A Three-Helix Binder on the Surface of TonB

The surface covered here belongs to Protein TonB from Mucilaginibacter, a protein of the family that passes energy from the inner membrane to transporters in the outer membrane. It is a mixed surface. An oily helix near the start of the chain lies beside a loop, the beginning of a second helix, and the strands of a sheet that carries both aromatic and positively charged side chains. The binder is a small bundle of three helices, and its second and third helices do most of the touching. All the structures are computed, not measured, and each effect reported below rests on an interface score given by a structure prediction model; whether any of these designs binds in reality is unknown.

Target sequence: MKRILSAAMFIMGALATKAQTTDTTKAKDPVFTSVEQVPVFPGGLQKLAILIHENFKYPKGDTIEGRVYVVFVVEKDGSLSDLKIAKSLSKATDTEALRLIKMTSPWQPGMRGGQPVRVQYALPINFKRSH

Starting binder sequence: SLRRILRLVKYTTAHIRRLNDYLEIAEAAGDPEKLEKYLNSFLITFAVGVYLLGRLSRYPEARRVAERFDRILDRAYRRFERIVARVERRLAAQ

In the starting model, binder helix 2 runs over the target's loop at Thr33 to Val38 and over strand residues Tyr69, Tyr121, Ala122 and Pro124. Binder helix 3 faces the target's Arg67 and Lys87 at one end and Leu45 at the other. This starting design is the first reference. Each trial is judged against the reference of the moment, which changes only when a variant is predicted to bind better.

Trial 1 makes one swap, E88D, on helix 3 of the binder. Predicted binding is unchanged, and the reference stays as it is. In the reference, Glu88 packs against the target's Gly44 and its side chain hydrogen-bonds to the backbone of the target's Leu45. Asp88 is shorter and only grazes the target's Gln46, while the whole pose shifts. The negative charge is kept, which may be part of why the loss of these contacts costs so little.

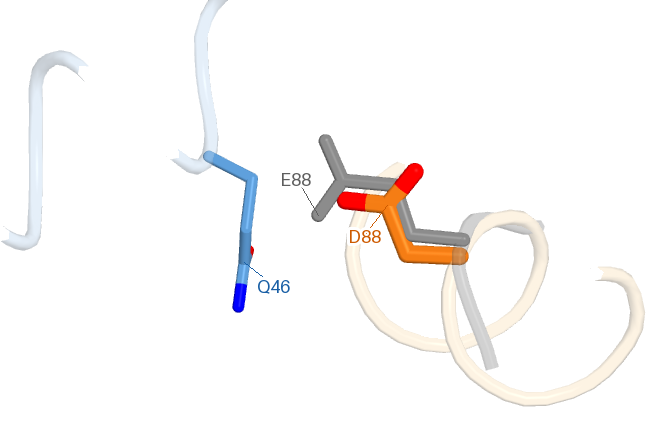
Binder swap E88D beside the target's Gln46, with the old side chain in gray, the new one in orange, the target's residues in blue, and the old binder laid onto the new pose. Each close-up shows one of several predicted models, with close polar atoms joined by dashes; the text counts only contacts that most of the models share.

Trial 2 makes one swap, G54Q, near the end of binder helix 2. The variant comes out behind in the prediction and is dropped. Gly54 sits close to the target's Ala86 with only a glancing contact. With Gln54 the model no longer settles on a reliable complex, so no new contacts can be read. A likely reason is size: glycine has no side chain, and glutamine brings a long one into a close approach.

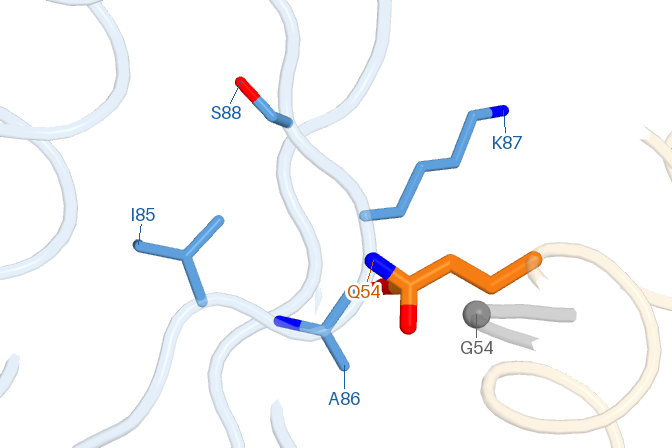
Binder swap G54Q near the target's Ile85, Ala86, Lys87 and Ser88.

Trial 3 makes two swaps, N40Q on binder helix 2 and D70E on binder helix 3. Predicted affinity falls, and neither swap is kept. Asn40 packs on the target's Val38 and its side chain hydrogen-bonds to the backbone of Val35. Asp70 forms salt bridges with the target's Arg67 and Lys87, and it bonds to Tyr69 through both its backbone and its side chain. Each swap keeps the chemical character and lengthens the side chain, so the added length may be what fits badly. The pair cannot be separated here, and the variant's pose is too uncertain to read.

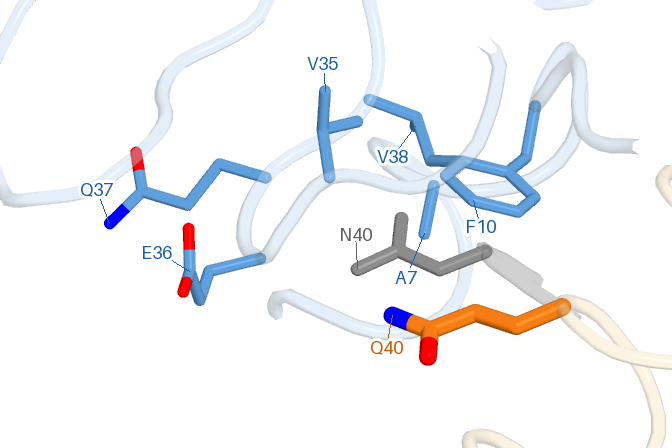
Binder swap N40Q near the target's Ala7, Phe10, Val35, Glu36, Gln37 and Val38.

Trial 4 makes one swap, L53I, on binder helix 2. This variant is predicted to bind worse, and the reference stands. Leu53 packs on the target's Tyr69 and on Lys87. Isoleucine is just as oily and about the same size, so neither polarity nor bulk accounts for the drop. The different shape of the side chain may matter, but the prediction gives no dependable pose to show how.

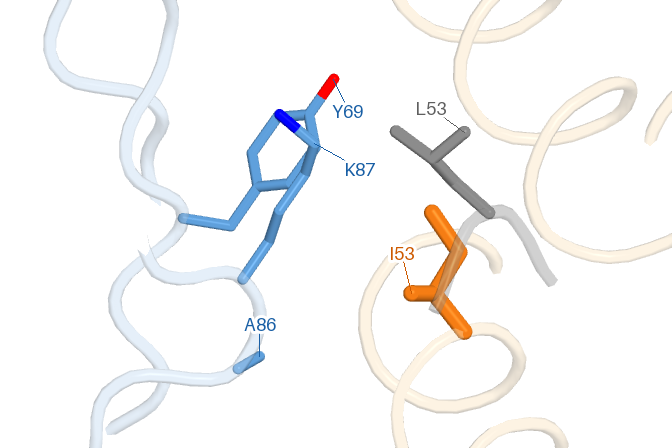
Binder swap L53I near the target's Tyr69, Ala86 and Lys87.

Trial 5 makes two swaps, L43Y and F46I, both on binder helix 2. Predicted binding is reduced by a large margin, and both are discarded. Leu43 packs on the target's Val38 and Tyr121, while Phe46 covers Tyr69, Ala122 and Pro124. One swap puts a larger, partly polar side chain in an oily contact, and the other removes an aromatic ring from beside an aromatic residue. Either change could do the harm, and the trial does not say which.

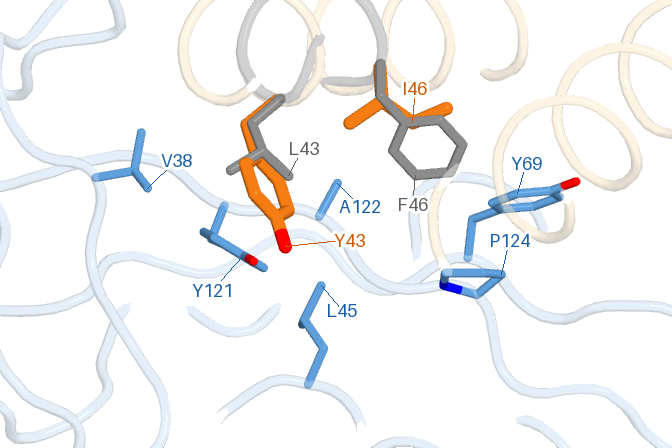
Binder swaps L43Y and F46I near the target's Val38, Leu45, Tyr69, Tyr121, Ala122 and Pro124, with the variant laid onto the earlier design's pose.

Trial 6 makes one swap, E88K, at the helix 3 position already seen in Trial 1. Predicted affinity falls steeply, and Glu88 stays. As before, Glu88 rests on the target's Gly44 and holds the backbone of Leu45 through its side chain. Lysine reverses the charge, whereas the harmless aspartate kept it. That contrast suggests that a positive charge is what this spot does not tolerate, though the variant's own contacts cannot be read with confidence.

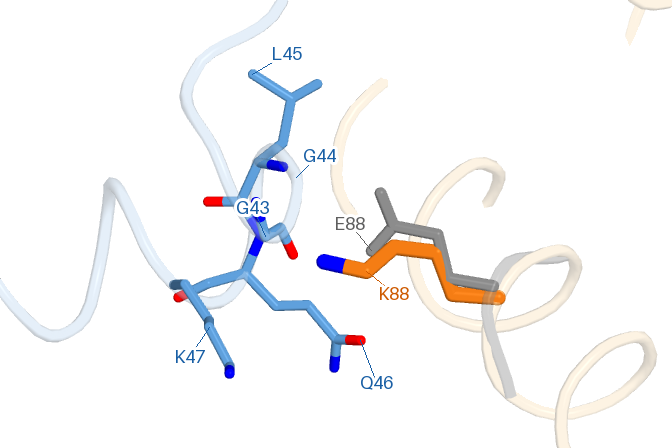
Binder swap E88K near the target's Gly43, Gly44, Leu45, Gln46 and Lys47, with the variant laid onto the earlier design's pose.

Trial 7 makes one swap, L53H, on binder helix 2. It comes out far behind in the prediction, and Leu53 is retained. The leucine's contacts with the target's Tyr69 and Lys87 are oily ones, and histidine is much more polar. That probably explains why the drop is larger than with isoleucine at the same position.

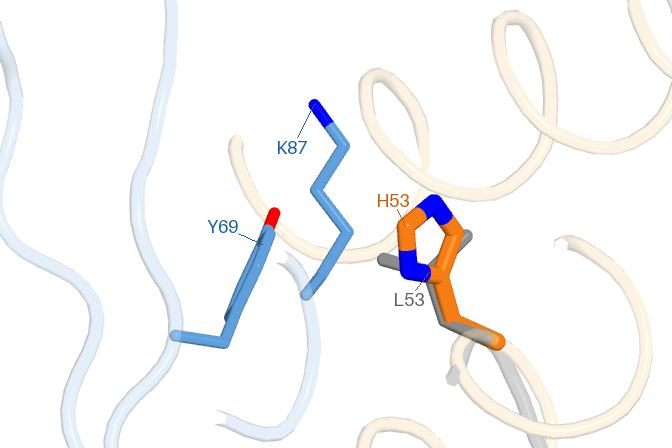
Binder swap L53H near the target's Tyr69 and Lys87, with the variant laid onto the earlier design's pose.

Trial 8 makes three swaps, Y11F and L19F on binder helix 1 and F46L on binder helix 2. The variant is predicted to bind much worse, and none of the three is carried forward. Tyr11 and Leu19 have no lasting contact with the target in the reference, while Phe46 packs on the target's Tyr69, Ala122 and Pro124. Losing the aromatic ring at 46 is therefore the likeliest cause, but the other two swaps are not cleared.

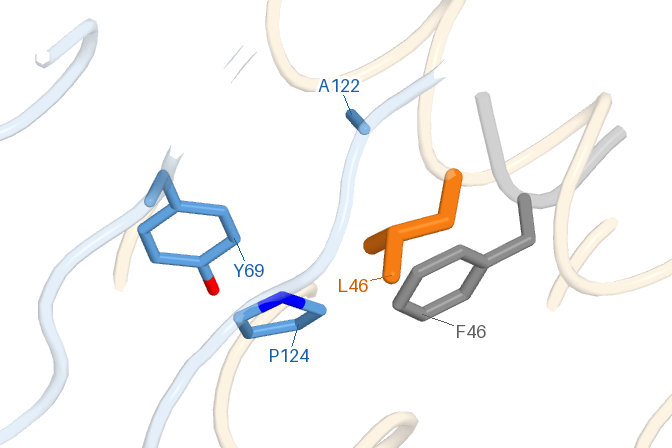
Binder swap F46L near the target's Tyr69, Ala122 and Pro124.

Trial 9 makes one swap, L8H, on binder helix 1. Predicted binding holds level, and the reference is not replaced. Leu8 only brushes the target's Ile11, and His8 has no lasting contact at all. The pose shifts, and Asn40 loses its bond to the backbone of the target's Val35. With so little contact at position 8 to begin with, a polar side chain there probably has little to disturb.

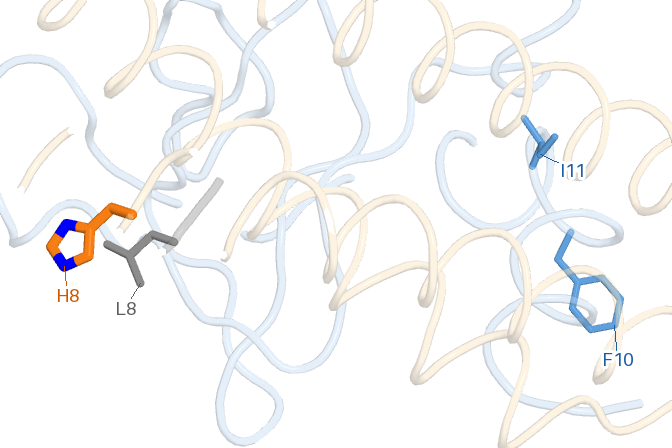
Binder swap L8H near the target's Phe10 and Ile11.

Trial 10 makes one swap, E81R, on binder helix 3. Predicted binding is improved, and Arg81 becomes part of the reference. Glu81 lies lightly against the target's Ala49; Arg81 lies just as lightly against Ala49 and Leu45. The charge is reversed, but no new salt bridge or hydrogen bond appears, so the contacts do not explain the gain.

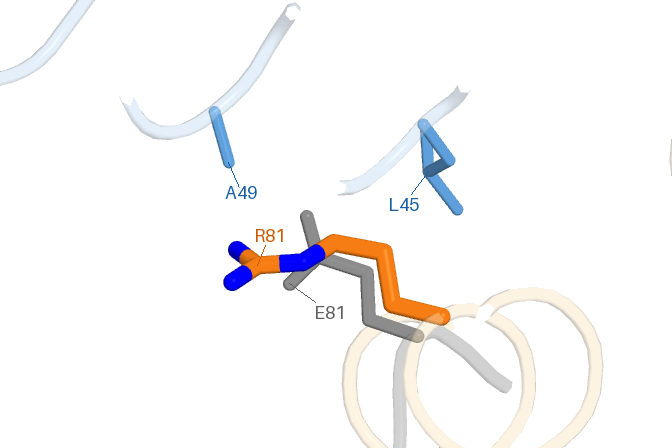
Binder swap E81R near the target's Leu45 and Ala49.

Trial 11 makes two swaps, L53H on binder helix 2 and R89A on binder helix 3. Predicted affinity drops heavily, and the reference keeps both original residues. Leu53 still packs on the target's Tyr69 and Lys87, and Arg89 has no steady contact with the target. Since L53H alone was just as damaging on the earlier reference, polarity at position 53 is a sufficient explanation. What R89A adds remains unknown.

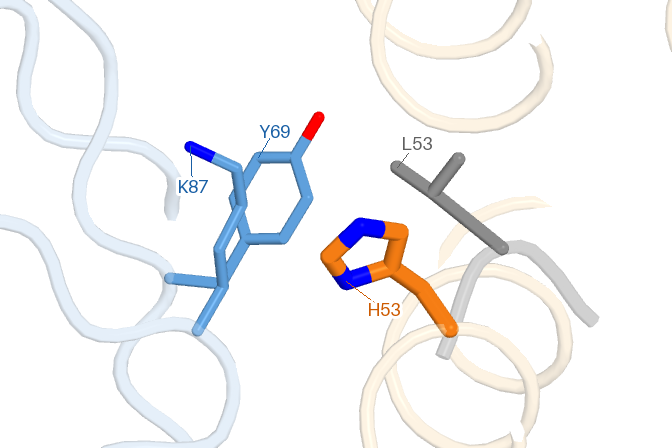
Binder swap L53H near the target's Tyr69 and Lys87.

Trial 12 makes two swaps, F46Q on binder helix 2 and R89E on binder helix 3. The result is far worse in predicted binding, and both are left out. In this reference Phe46 packs on the target's Tyr69 and Pro124. Glutamine replaces an oily ring with a polar chain, which probably suits these neighbors poorly. Arg89 touches nothing steadily, but its change of charge is not tested separately.

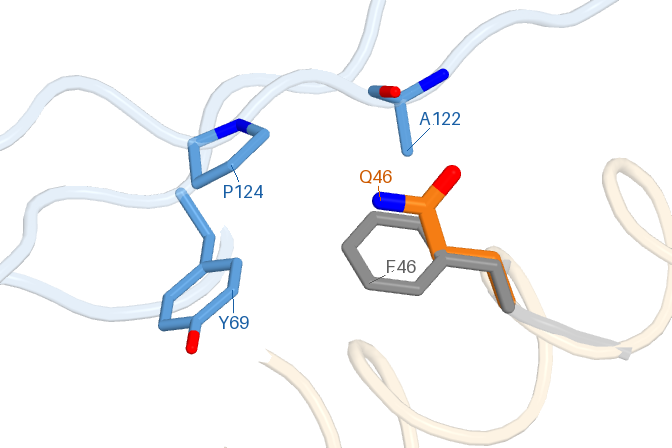
Binder swap F46Q near the target's Tyr69, Ala122 and Pro124, with the variant laid onto the earlier design's pose.

Trial 13 makes one swap, D70S, on binder helix 3. Predicted binding is reduced, and Asp70 stays. The aspartate's salt bridges to the target's Arg67 and Lys87 disappear, as do its bonds to Tyr69. The binder takes up a different pose, in which Ser70 packs on the target's Gln46 and its side chain hydrogen-bonds to the backbone there. Serine carries no charge, so it cannot replace the salt bridges, and that is the probable cost.

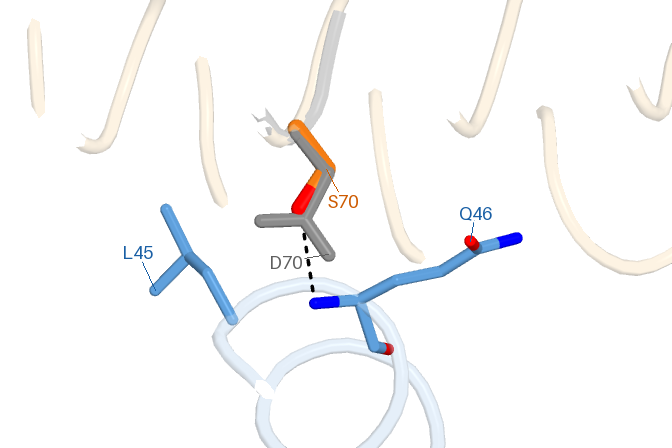
Binder swap D70S near the target's Leu45 and Gln46, with the old binder laid onto the new pose.

Trial 14 makes three swaps, E36Q, F46I and A47L, all on binder helix 2. It falls far behind in the prediction, and all three are rejected. Glu36 only grazes the target's Gln37, and Ala47 only grazes Ala122, whereas Phe46 packs on Tyr69 and Pro124. The loss of the ring at 46 is again a plausible cause, but the trial cannot separate it from the bulkier side chain at 47 or the lost charge at 36.

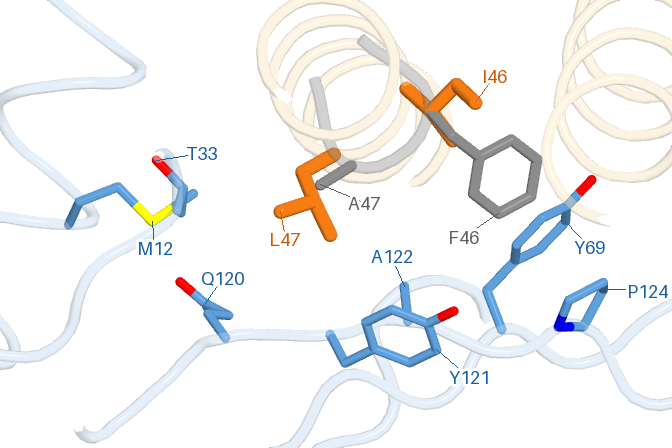
Binder swaps A47L and F46I near the target's Met12, Thr33, Tyr69, Gln120, Tyr121, Ala122 and Pro124.

Trial 15 makes three swaps, P32R, E36F and A47F, all on binder helix 2. The variant comes out ahead in the prediction, and all three enter the reference. Arg32, like Pro32 before it, has no steady contact with the target. Phe36 now packs on the target's Gln37, and Phe47 covers Met12, Val71, Gln120, Tyr121 and Ala122, where Ala47 reached little. Binder Val48 also gains a contact with Ile11. The larger oily surface probably helps, though no swap is tested alone.

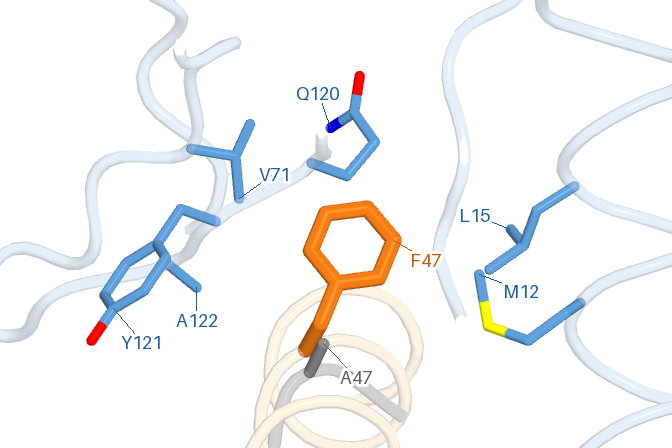
Binder swap A47F near the target's Met12, Leu15, Val71, Gln120, Tyr121 and Ala122.

Trial 16 makes two swaps, L43I on binder helix 2 and R81D on binder helix 3. Predicted binding is much reduced, and the reference is kept. Leu43 packs on the target's Val38 and Tyr121, and Arg81 lightly touches Ala49. R81D brings back a negative charge where E81R had removed one to advantage, which may contribute. The share of L43I stays open.

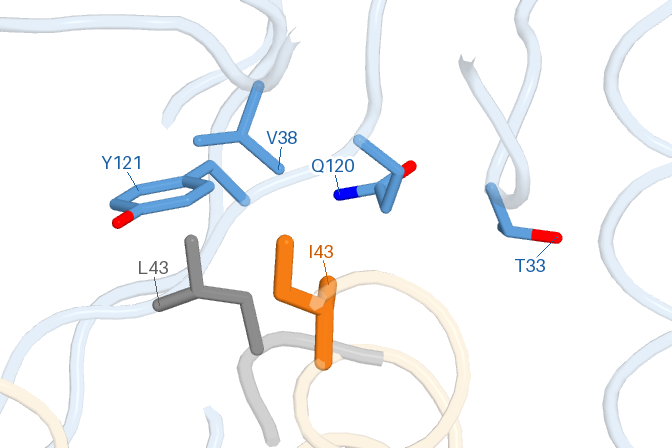
Binder swap L43I near the target's Thr33, Val38, Gln120 and Tyr121.

Trial 17 makes one swap, I44Q, on binder helix 2. The variant is predicted to bind better, and Gln44 joins the reference. Ile44 packs on the target's Met12 and Ser34. Gln44 keeps the contact with Ser34, and its side chain adds a hydrogen bond to the backbone of Val35. The pose shifts, and Phe47 gives up its contact with Met12. A polar side chain probably suits this loop better than an oily one.

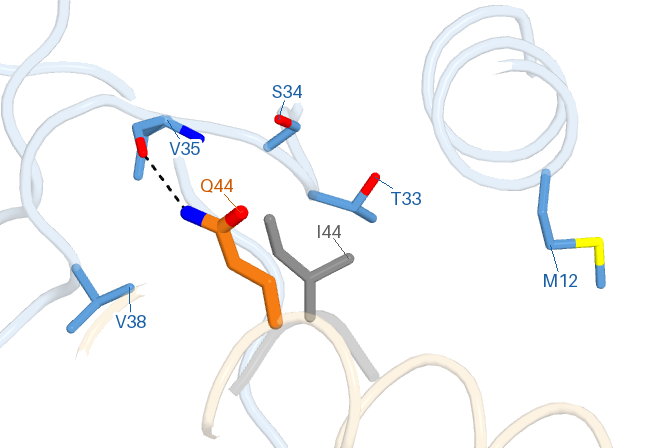
Binder swap I44Q near the target's Met12, Thr33, Ser34, Val35 and Val38.

Trial 18 makes two swaps, D74S and R81H, both on binder helix 3. Predicted affinity falls by a wide margin, and neither is adopted. Asp74 has a salt bridge with the target's Arg67; Ser74 still packs there but has no charge to offer, and binder Arg78 now lies near that same positive residue. His81 actually gains contact, packing on the target's Leu45 and bonding to its backbone. The lost charge pairing is the likelier cause, but the two swaps are not separated.

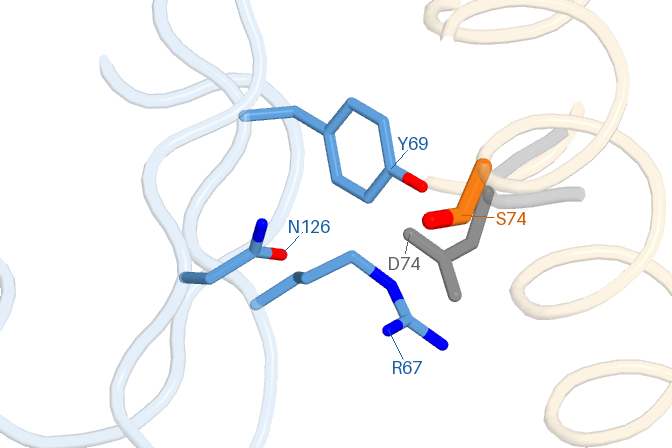
Binder swap D74S near the target's Arg67, Tyr69 and Asn126.

Trial 19 makes two swaps, L39Y and F47V, both on binder helix 2. Predicted binding is improved, and both are carried forward. Leu39 barely meets the target's Val38, whereas Tyr39 packs on Leu45. Val47 is smaller than Phe47 and keeps only Gln120 and Tyr121, but binder Tyr51 now packs on Val71, one of the residues that Phe47 covered. Asn40 also gains a contact with Gln37 and a bond to the backbone of Val38. The smaller side chain may leave room for these neighbors, though credit cannot be divided between the swaps.

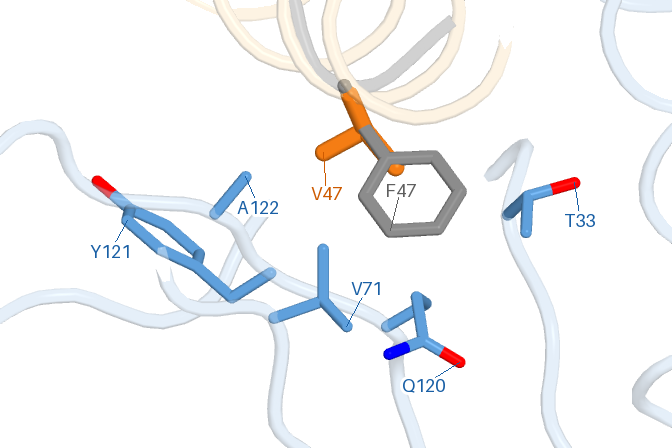
Binder swap F47V near the target's Thr33, Val71, Gln120, Tyr121 and Ala122.

The variant from Trial 19 is the best design overall. It differs from the start by P32R, E36F, L39Y, I44Q, A47V and E81R, and it is predicted to bind far better than the starting design.

Final binder sequence: SLRRILRLVKYTTAHIRRLNDYLEIAEAAGDREKLFKYYNSFLQTFVVGVYLLGRLSRYPEARRVAERFDRILDRAYRRFRRIVARVERRLAAQ

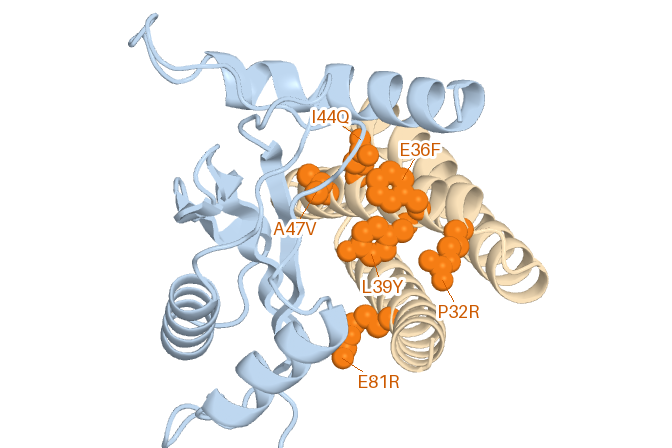
The whole final complex, with the target in pale blue, the binder in pale orange, and the side chains that differ from the start shown as orange spheres.

What the predictions favor on this target is an oily center with charged and polar contacts placed around it. At the center, binder position 53 calls for leucine against Tyr69 and Lys87: isoleucine is worse and histidine far worse, each tested alone. Position 46 appears to need phenylalanine against Tyr69, Ala122 and Pro124, since every variant with isoleucine, leucine or glutamine there does far worse, although always in company with other swaps. Leucine at 43, facing Val38 and Tyr121, also looks worth keeping, with the same reservation.

Facing the target's Arg67 and Lys87, the binder should present negative charge. Aspartate at 70 is supported by a swap tested alone, and aspartate at 74 by a paired one. Position 88, near Leu45, accepts glutamate or aspartate but not lysine. At 81, arginine is favored over glutamate for reasons the contacts do not show.

Along the loop from Ser34 to Val38, polar side chains that reach the target's backbone are favored: glutamine at 44, tested alone, and probably asparagine at 40. Position 47 does better in the prediction with phenylalanine than with alanine, and better still with valine, but each time alongside other swaps, as is also true of phenylalanine at 36 and tyrosine at 39.

The things to avoid are polar replacements in the oily center, a positive charge at 88, loss of the negative charge at 70, and a long side chain at 54, where glycine passes close to Ala86.